Side-chain choices in a nanobody against a DUF4160 protein

A protein surface that mixes nonpolar and charged side chains poses a chemical problem: a binder must cover the nonpolar groups without stripping water from charges that it cannot pair. The site considered here, on a DUF4160 domain-containing protein from Bacillota, presented such a mixture on a helix and its neighboring loops.

The target sequence, possibly one domain of the protein, was: MPQVFKIGAYWVYFWSNENDPLEPVHVHVSEGKPVKNATKIWITCRGKCYLAHNNSNIPKIALKNIMRIIEARSDEVIVKWQAYFGKVDFYF

The starting nanobody (VHH) was: EVQLVESGGGLVQPGRSLTLSCAASGFPVAINLMGWYRQAPGKQRELVAAIRRRATWYADSVKGRFTISRDNAKNSIYLQMNSLRPEDTALYYCAAHIAETARQYWGQGTQVTVSS

Folding the sequences together gives this model.
């Protein structure tokens, strides 16, 4: 159900069955197993990250590093999103 | 105006190869989400392969046999189809999701028929 990748102890994922209506492309980040209110990051049409909220309280330095890695791998997220939902949209 | 023009379809024998081309105009293929879909008679249209920048994705039914690629200078994408099977027979469409317009665009399709 969660789809994408890990960065050390952090899981980077999106929920495949809870986007109705379908939201713009985003991922969640949690330390360990996926949870509902985990940190949320929008992915822009250019593949950049925009922090929605940090409900997992990921430390600033770790969050900055995680967001840079997500940006470097944003194309993987976007193609997986398209493959899974058949549609992509972006806030930015 | 956005246009997608497919070419390269045809009738081929099982086990042979075919290369489909899609020439795009009105937007850059290099930074947009591009894909190849196919639709066999009586079936739903299905995504076969997708590419965005350096990331690719393939349907399980074609993994290892089909390769999507992009030529930014020609503003085109390709589908190399190897080891073709009769079940690959379909109308193949090039598609683009262009973030600027938030819309998916389609070509007219090119027919691939794999038959003895």
């Amino acid at each position: 159900m969660p789809q994408v990748f890990k960065i050390g102890a952090y899981w980077v994922y999106f929920w495949s069955n809870e986007n109705d209506p379908l939201e713009p492309v985003h991922v969640h980040v949690s330390e360990g197993k996926p949870v509902k209110n985990a940190t949320k990051i929008w992915i822009t049409c250019r593949g950049k990250c925009y922090l929605a909220h940090n409900n997992s309280n990921i430390p600033k330095i770790a969050l900055k590093n995680i967001m840079r890695i997500i940006e470097a791998r944003s194309d993987e997220v976007i193609v997986k999103w398209q493959a899974y939902f058949g549609k992509v949209d972006f806030y930015f | 105006e956005v246009q997608l023009v497919e070419s390269g379809g045809g009738l081929v024998q099982p086990g042979r190869s075919l290369t489909l081309s899609c020439a795009a105009s009105g937007f850059p293929v290099a930074i947009n989400l591009m894909g190849w879909y196919r639709q066999a008679p009586g079936k739903q249209r299905e995504l076969v392969a997708a590419i965005r920048r350096r990331a690719t994705w393939y349907a399980d039914s074609v993994k290892g046999r089909f390769t999507i690629s992009r030529d930014n200078a020609k503003n085109s994408i390709y589908l190399q189809m190897n080891s073709l099977r009769p079940e690959d027979t379909a109308l193949y469409y090039c598609a683009a999701h262009i973030a600027e317009t938030a819309r998916q665009y389609w070509g007219q399709g090119t027919q691939v028929t794999v038959s003895s």

All structures and effects on binding described here were computed, with outcomes judged by an interface score and not by experiment.

Initially, the nanobody's CDR2 loop lay along the target helix from D75 to A83. Binder L33 in CDR1 and the framework residues Y37 and L47 also met this helix, while CDR3 reached the target's loop residues C45 and V88. Each mutant was made from the running best and compared with it.

1. A99L enlarged a CDR3 alanine that rested against target C45. Predicted binding was essentially unchanged, and the mutation was not kept. The leucine touched target F90 instead, and binder E100 gained a salt bridge to target R46. Meanwhile, target D75 lost its packing with binder R52 and its salt bridge with binder R53, so gains and losses may have cancelled.

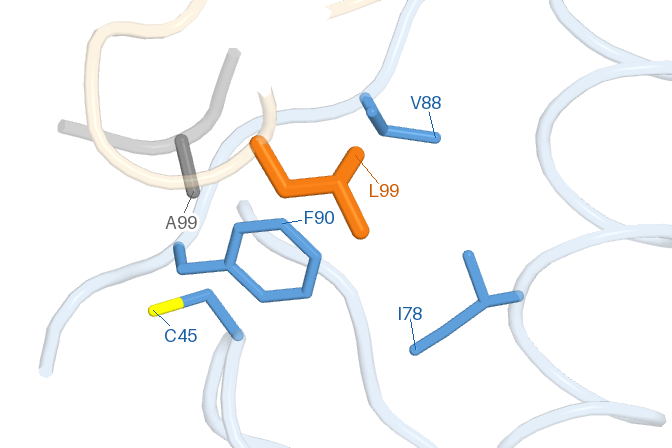
A99L is shown with the old side chain in gray, the new in orange, and target C45, I78, V88 and F90 in blue. These views use one predicted model apiece and draw its polar contacts as dashes; some don't hold up in repeat predictions, and the text doesn't count them.

2. W57L replaced a CDR2 tryptophan that covered target V79 and A83. The mutant was predicted to bind worse. It could not be placed reliably on the target, so a poor fit of leucine to this nonpolar patch was only a possible explanation.

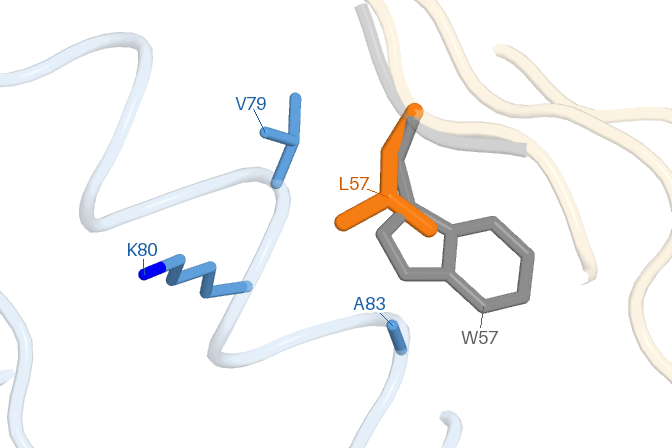
W57L is shown with target V79, K80 and A83.

3. R54S removed a CDR2 arginine that only grazed target D75. By the score, the mutant was level with the starting design, which remained the running best. Serine made no persistent target contact, suggesting that the charge here had contributed little.

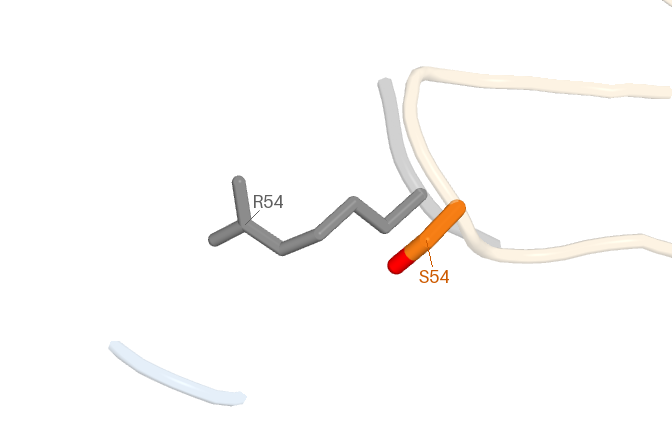
R54S is shown with no target residue near enough to draw.

4. H97T changed a CDR3 histidine that lay against target V88 and hydrogen-bonded to its backbone. The mutation was predicted to improve binding greatly, and the mutant became the running best. Threonine still touched V88 without the hydrogen bond, and binder A102 now met target D89. The smaller, β-branched side chain may have let CDR3 settle more comfortably against this loop.

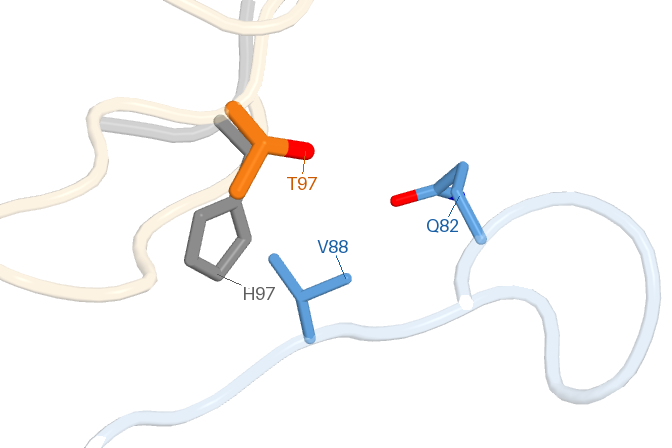
H97T appears beside target Q82 and V88.

5. T56S, made with H97T in place, removed a methyl group from a CDR2 residue at the edge of target V79. Predicted binding hardly moved, and threonine was retained. Serine made the same marginal contact, so the methyl probably did little at the interface.

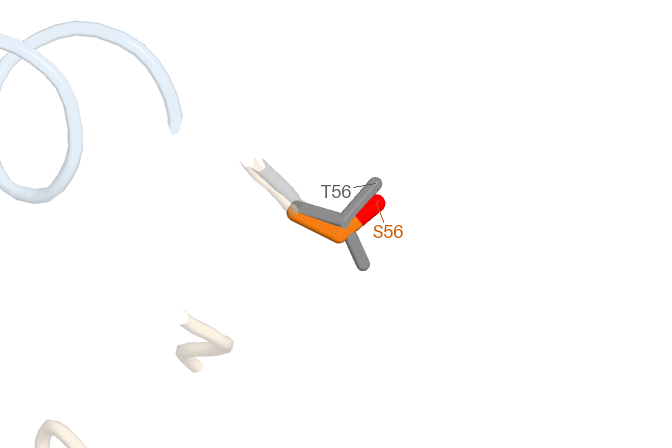
T56S appears without target residues, none being close enough to draw.

6. A99F put an aromatic ring on the CDR3 alanine that touched target C45. This mutant was far inferior by the score. Phenylalanine reached both C45 and target R46, but more contact need not mean a better fit. The rigid ring may have been difficult to accommodate against this loop.

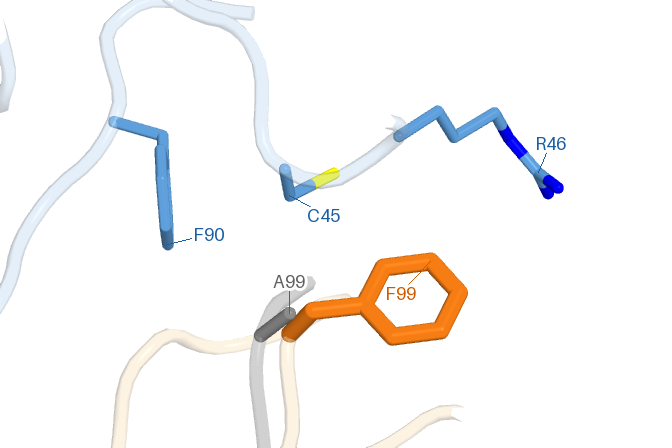
A99F is shown with target C45, R46 and F90.

7. A99Y replaced the same alanine, against target C45, with a ring bearing a hydroxyl. Binding was predicted to be much worse. Tyrosine met target C45 and R46 just as phenylalanine had, which pointed to their shared bulk and shape as the likely difficulty.

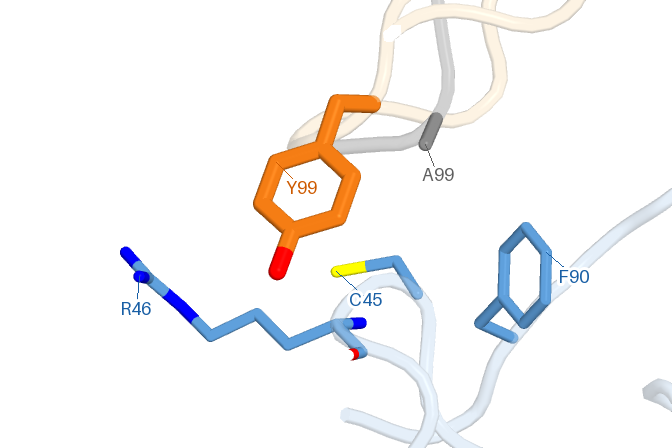
A99Y is shown with target C45, R46 and F90.

8. E100Y exchanged a CDR3 glutamate that scarcely reached target C45. By the model, the mutant was less likely to bind, although tyrosine leaned on C45 and hydrogen-bonded to target R46. Those contacts may not have repaid the loss of a negative charge near that arginine.

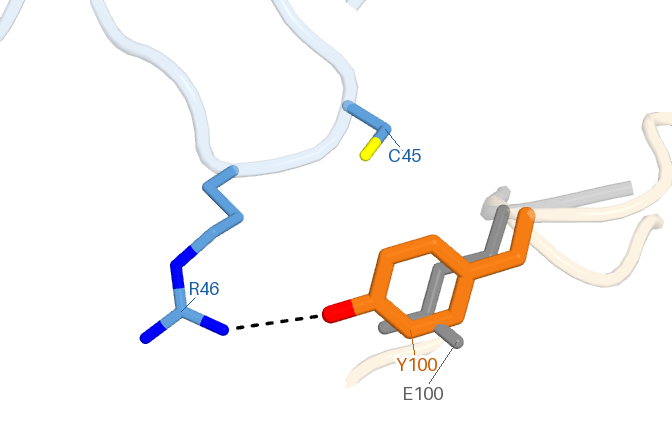
E100Y appears beside target C45 and R46.

9. L33G deleted the CDR1 side chain nestled among target V79, Q82 and V88. The mutation was predicted to impair binding severely, and no dependable arrangement of the complex emerged. Glycine could have left a cavity or loosened the binder's backbone, but there were no reliable contacts to distinguish these possibilities.

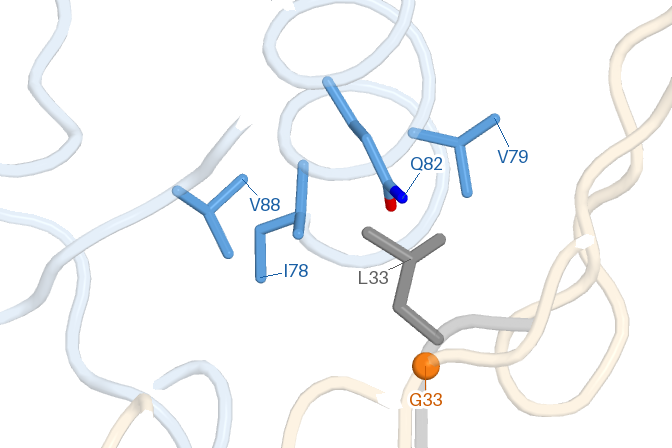
L33G is shown with target I78, V79, Q82 and V88.

10. R52Q altered a CDR2 arginine that lay against target D75 and I78, formed a salt bridge with D75 and hydrogen-bonded to the backbone of target C45. The mutant was much less likely to bind, by the model. Glutamine kept only the I78 contact, and binder T97 lost touch with target V88. New backbone hydrogen bonds from binder R54 and A55 to D75 apparently did not compensate.

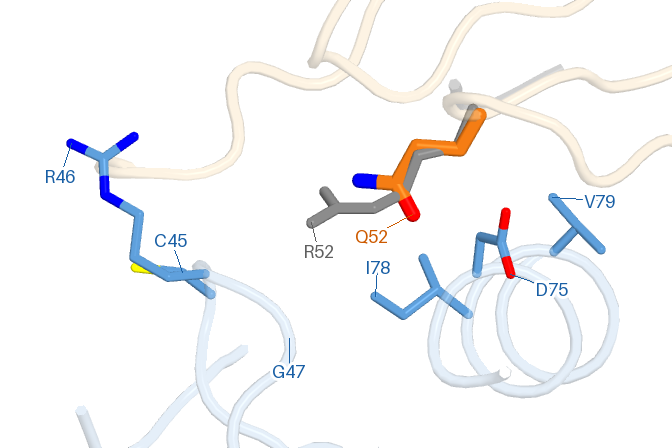
R52Q is shown among target residues including C45, D75 and I78.

11. R53Y replaced the adjacent CDR2 arginine, which also lay against target D75 and paired with its charge. By the score, the result was far inferior to the running best. Tyrosine still touched D75 but made no salt bridge. A bulky neutral ring may have screened the carboxylate from water while offering little in return.

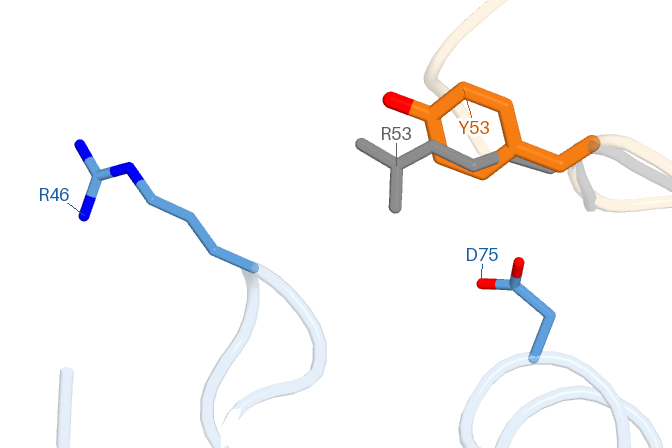
R53Y appears beside target R46 and D75.

12. R52L put a nonpolar side chain in place of the arginine that engaged target C45, D75 and I78. The mutant was predicted to bind better, making H97T/R52L the running best. Leucine rested on D75 and I78, and the backbones of binder R54 and A55 hydrogen-bonded to D75. Binder L33 lost contact with target V79 and V88, as did binder L47 with target Q82. Because R52Q had produced the same backbone bonds, leucine's nonpolar fit against I78 was the likelier advantage.

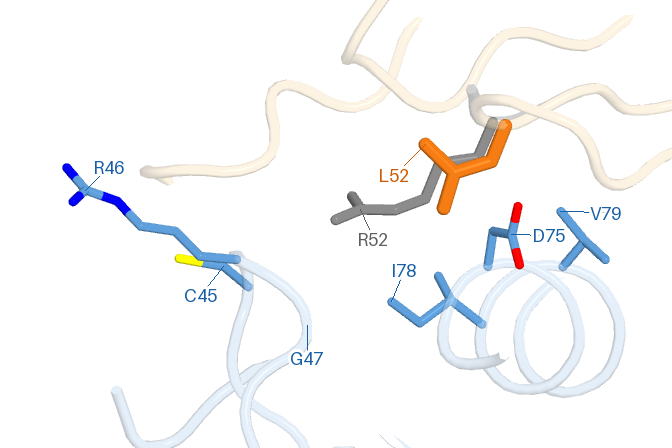
R52L is shown among target residues including C45, D75 and I78.

13. A55K lengthened a CDR2 alanine that sat against target D75, E76 and V79, with its backbone hydrogen-bonded to D75. Despite the nearby acids, the mutation was predicted to impair binding greatly. The complex could not be modelled with confidence, but this close approach to the helix may have left too little room for lysine.

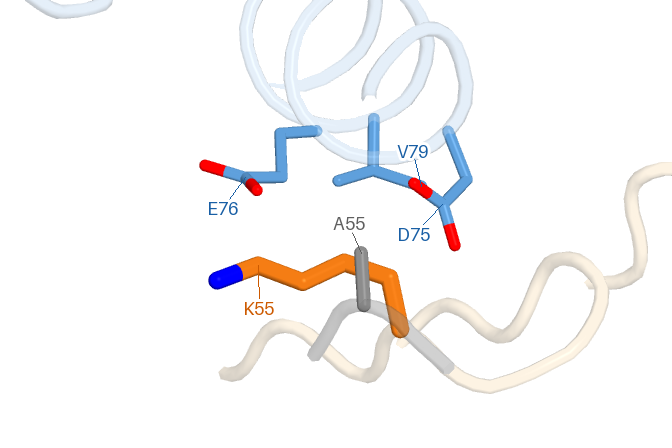
A55K is shown with target D75, E76 and V79.

14. L33H introduced a polar ring at the CDR1 leucine, which now rested only on target Q82. The mutant was far inferior by the score. Histidine touched both Q82 and target V79, so lost contact did not explain the result. Together with L33G, it suggested a need for aliphatic bulk here.

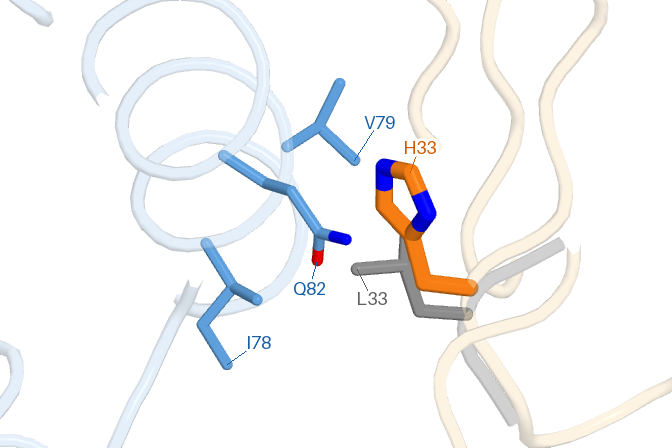
L33H appears beside target I78, V79 and Q82.

15. R53Q neutralized an arginine that, in this running best, touched target D75 without a salt bridge. The mutant was predicted to bind about equally well and was not carried forward. Glutamine preserved the contact, while binder I31 gained packing and a backbone hydrogen bond with target R46. A flexible polar residue seemed more acceptable than tyrosine, although the two were tested in different backgrounds.

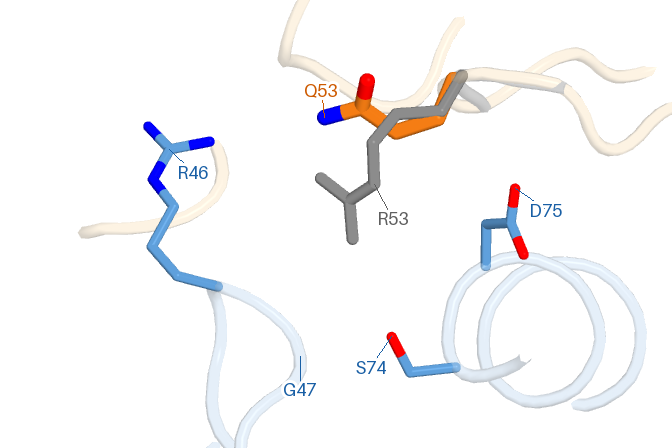
R53Q is shown with target R46, G47, S74 and D75.

16. L52K returned a positive charge to the position where leucine met target D75 and I78. By the model, binding became much less likely. Lysine kept both contacts and formed a salt bridge with D75, and binder L33 regained target V79, but the backbone bonds from binder R54 and A55 to D75 disappeared. Partly burying lysine's compact charge may have cost more than the ion pair returned.

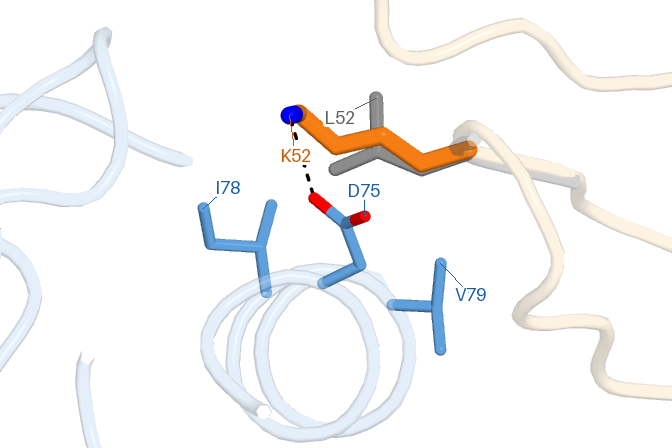
L52K appears beside target D75, I78 and V79.

17. A99L was now made in H97T/R52L, where the alanine only brushed target C45 and F90. The mutant was superior by the score and became the running best. Leucine settled against F90, binder A102 touched target D89, and binder R53 formed a salt bridge with target D75. The backbone bonds from binder R54 and A55 to D75 were lost, along with A55's contact with target V79. In the first mutant, the same mutation had cost the R53 salt bridge, so its value apparently depended on the surrounding residues.

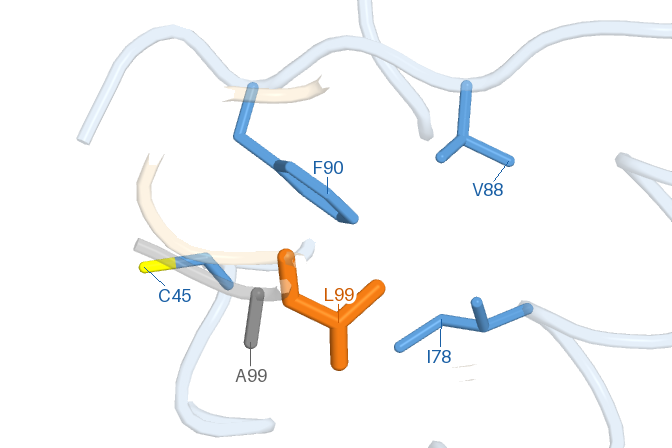
A99L is shown with target C45, I78, V88 and F90.

18. A55L added nonpolar bulk to the CDR2 alanine lying against target D75 and E76. The mutant was predicted to bind worse. Leucine additionally reached target V79 and binder T97 hydrogen-bonded to target Q82, but binder R53 lost its packing against D75. As with lysine, a larger side chain may have disturbed the seating of CDR2 on the helix.

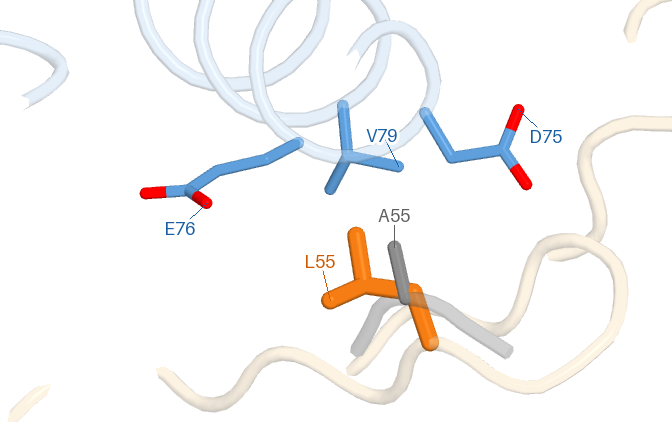
A55L appears beside target D75, E76 and V79.

19. W57I substituted a β-branched side chain for the tryptophan covering target V79 and A83. The mutant was comparable by the score, and tryptophan stayed. Isoleucine kept both contacts and added target K80, while binder L33 and A55 regained target V88 and V79, respectively. An aromatic ring thus seemed dispensable here, and the contrast with W57L could have reflected either side-chain shape or the changed background.

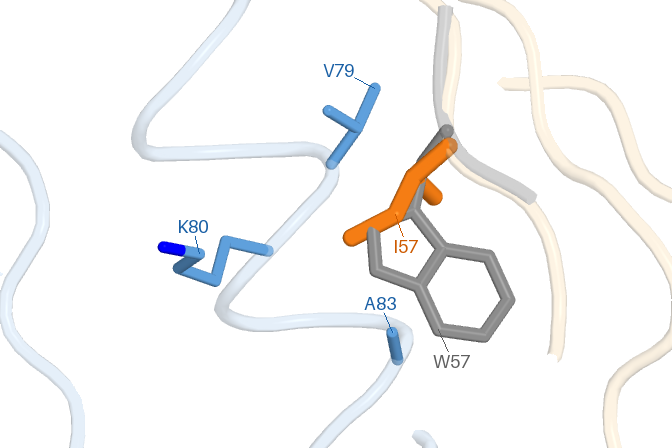
W57I is shown with target V79, K80 and A83.

The best design overall, H97T/R52L/A99L, was predicted to bind far better than the start and had a confidently modelled interface. Its sequence was: EVQLVESGGGLVQPGRSLTLSCAASGFPVAINLMGWYRQAPGKQRELVAAILRRATWYADSVKGRFTISRDNAKNSIYLQMNSLRPEDTALYYCAATILETARQYWGQGTQVTVSS

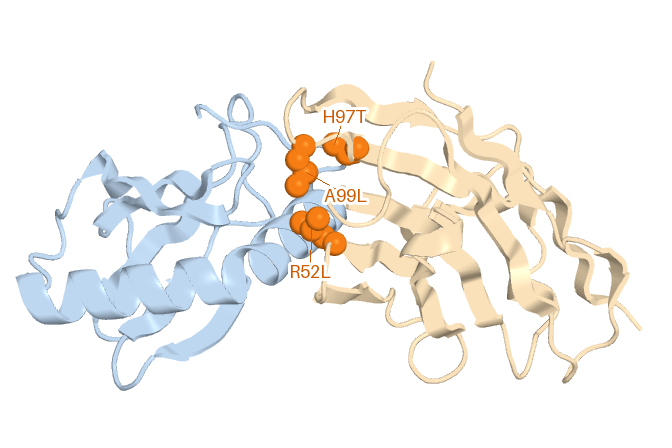
The final complex is shown with the target in pale blue, the binder in pale orange and the side chains that differ from the start as orange spheres.

Along the target helix, the predictions favored nonpolar side chains on the binder: L52 against target I78 and D75, L33 against target Q82, and tryptophan or isoleucine at position 57 over target V79 and A83. Beside the target's acidic D75 and E76, they favored a small alanine at binder position 55, with arginine or glutamine at 53. In the framework, binder Y37 hydrogen-bonded to target Q82 and binder L47 touched target A83, although neither was varied.

In CDR3, the predictions favored L99 against target F90 and E100 paired with target R46, while the unvaried A102 met target D89. Threonine was preferred to histidine at binder position 97, even though it was not among the final design's main contacts. The binder substitutions to avoid, by the model, were glycine or histidine at 33, glutamine or lysine at 52, tyrosine at 53 or 100, lysine or leucine at 55, leucine at 57, and phenylalanine or tyrosine at 99. On this surface, suitable size and polarity appeared to matter more to predicted binding than an added contact or salt bridge.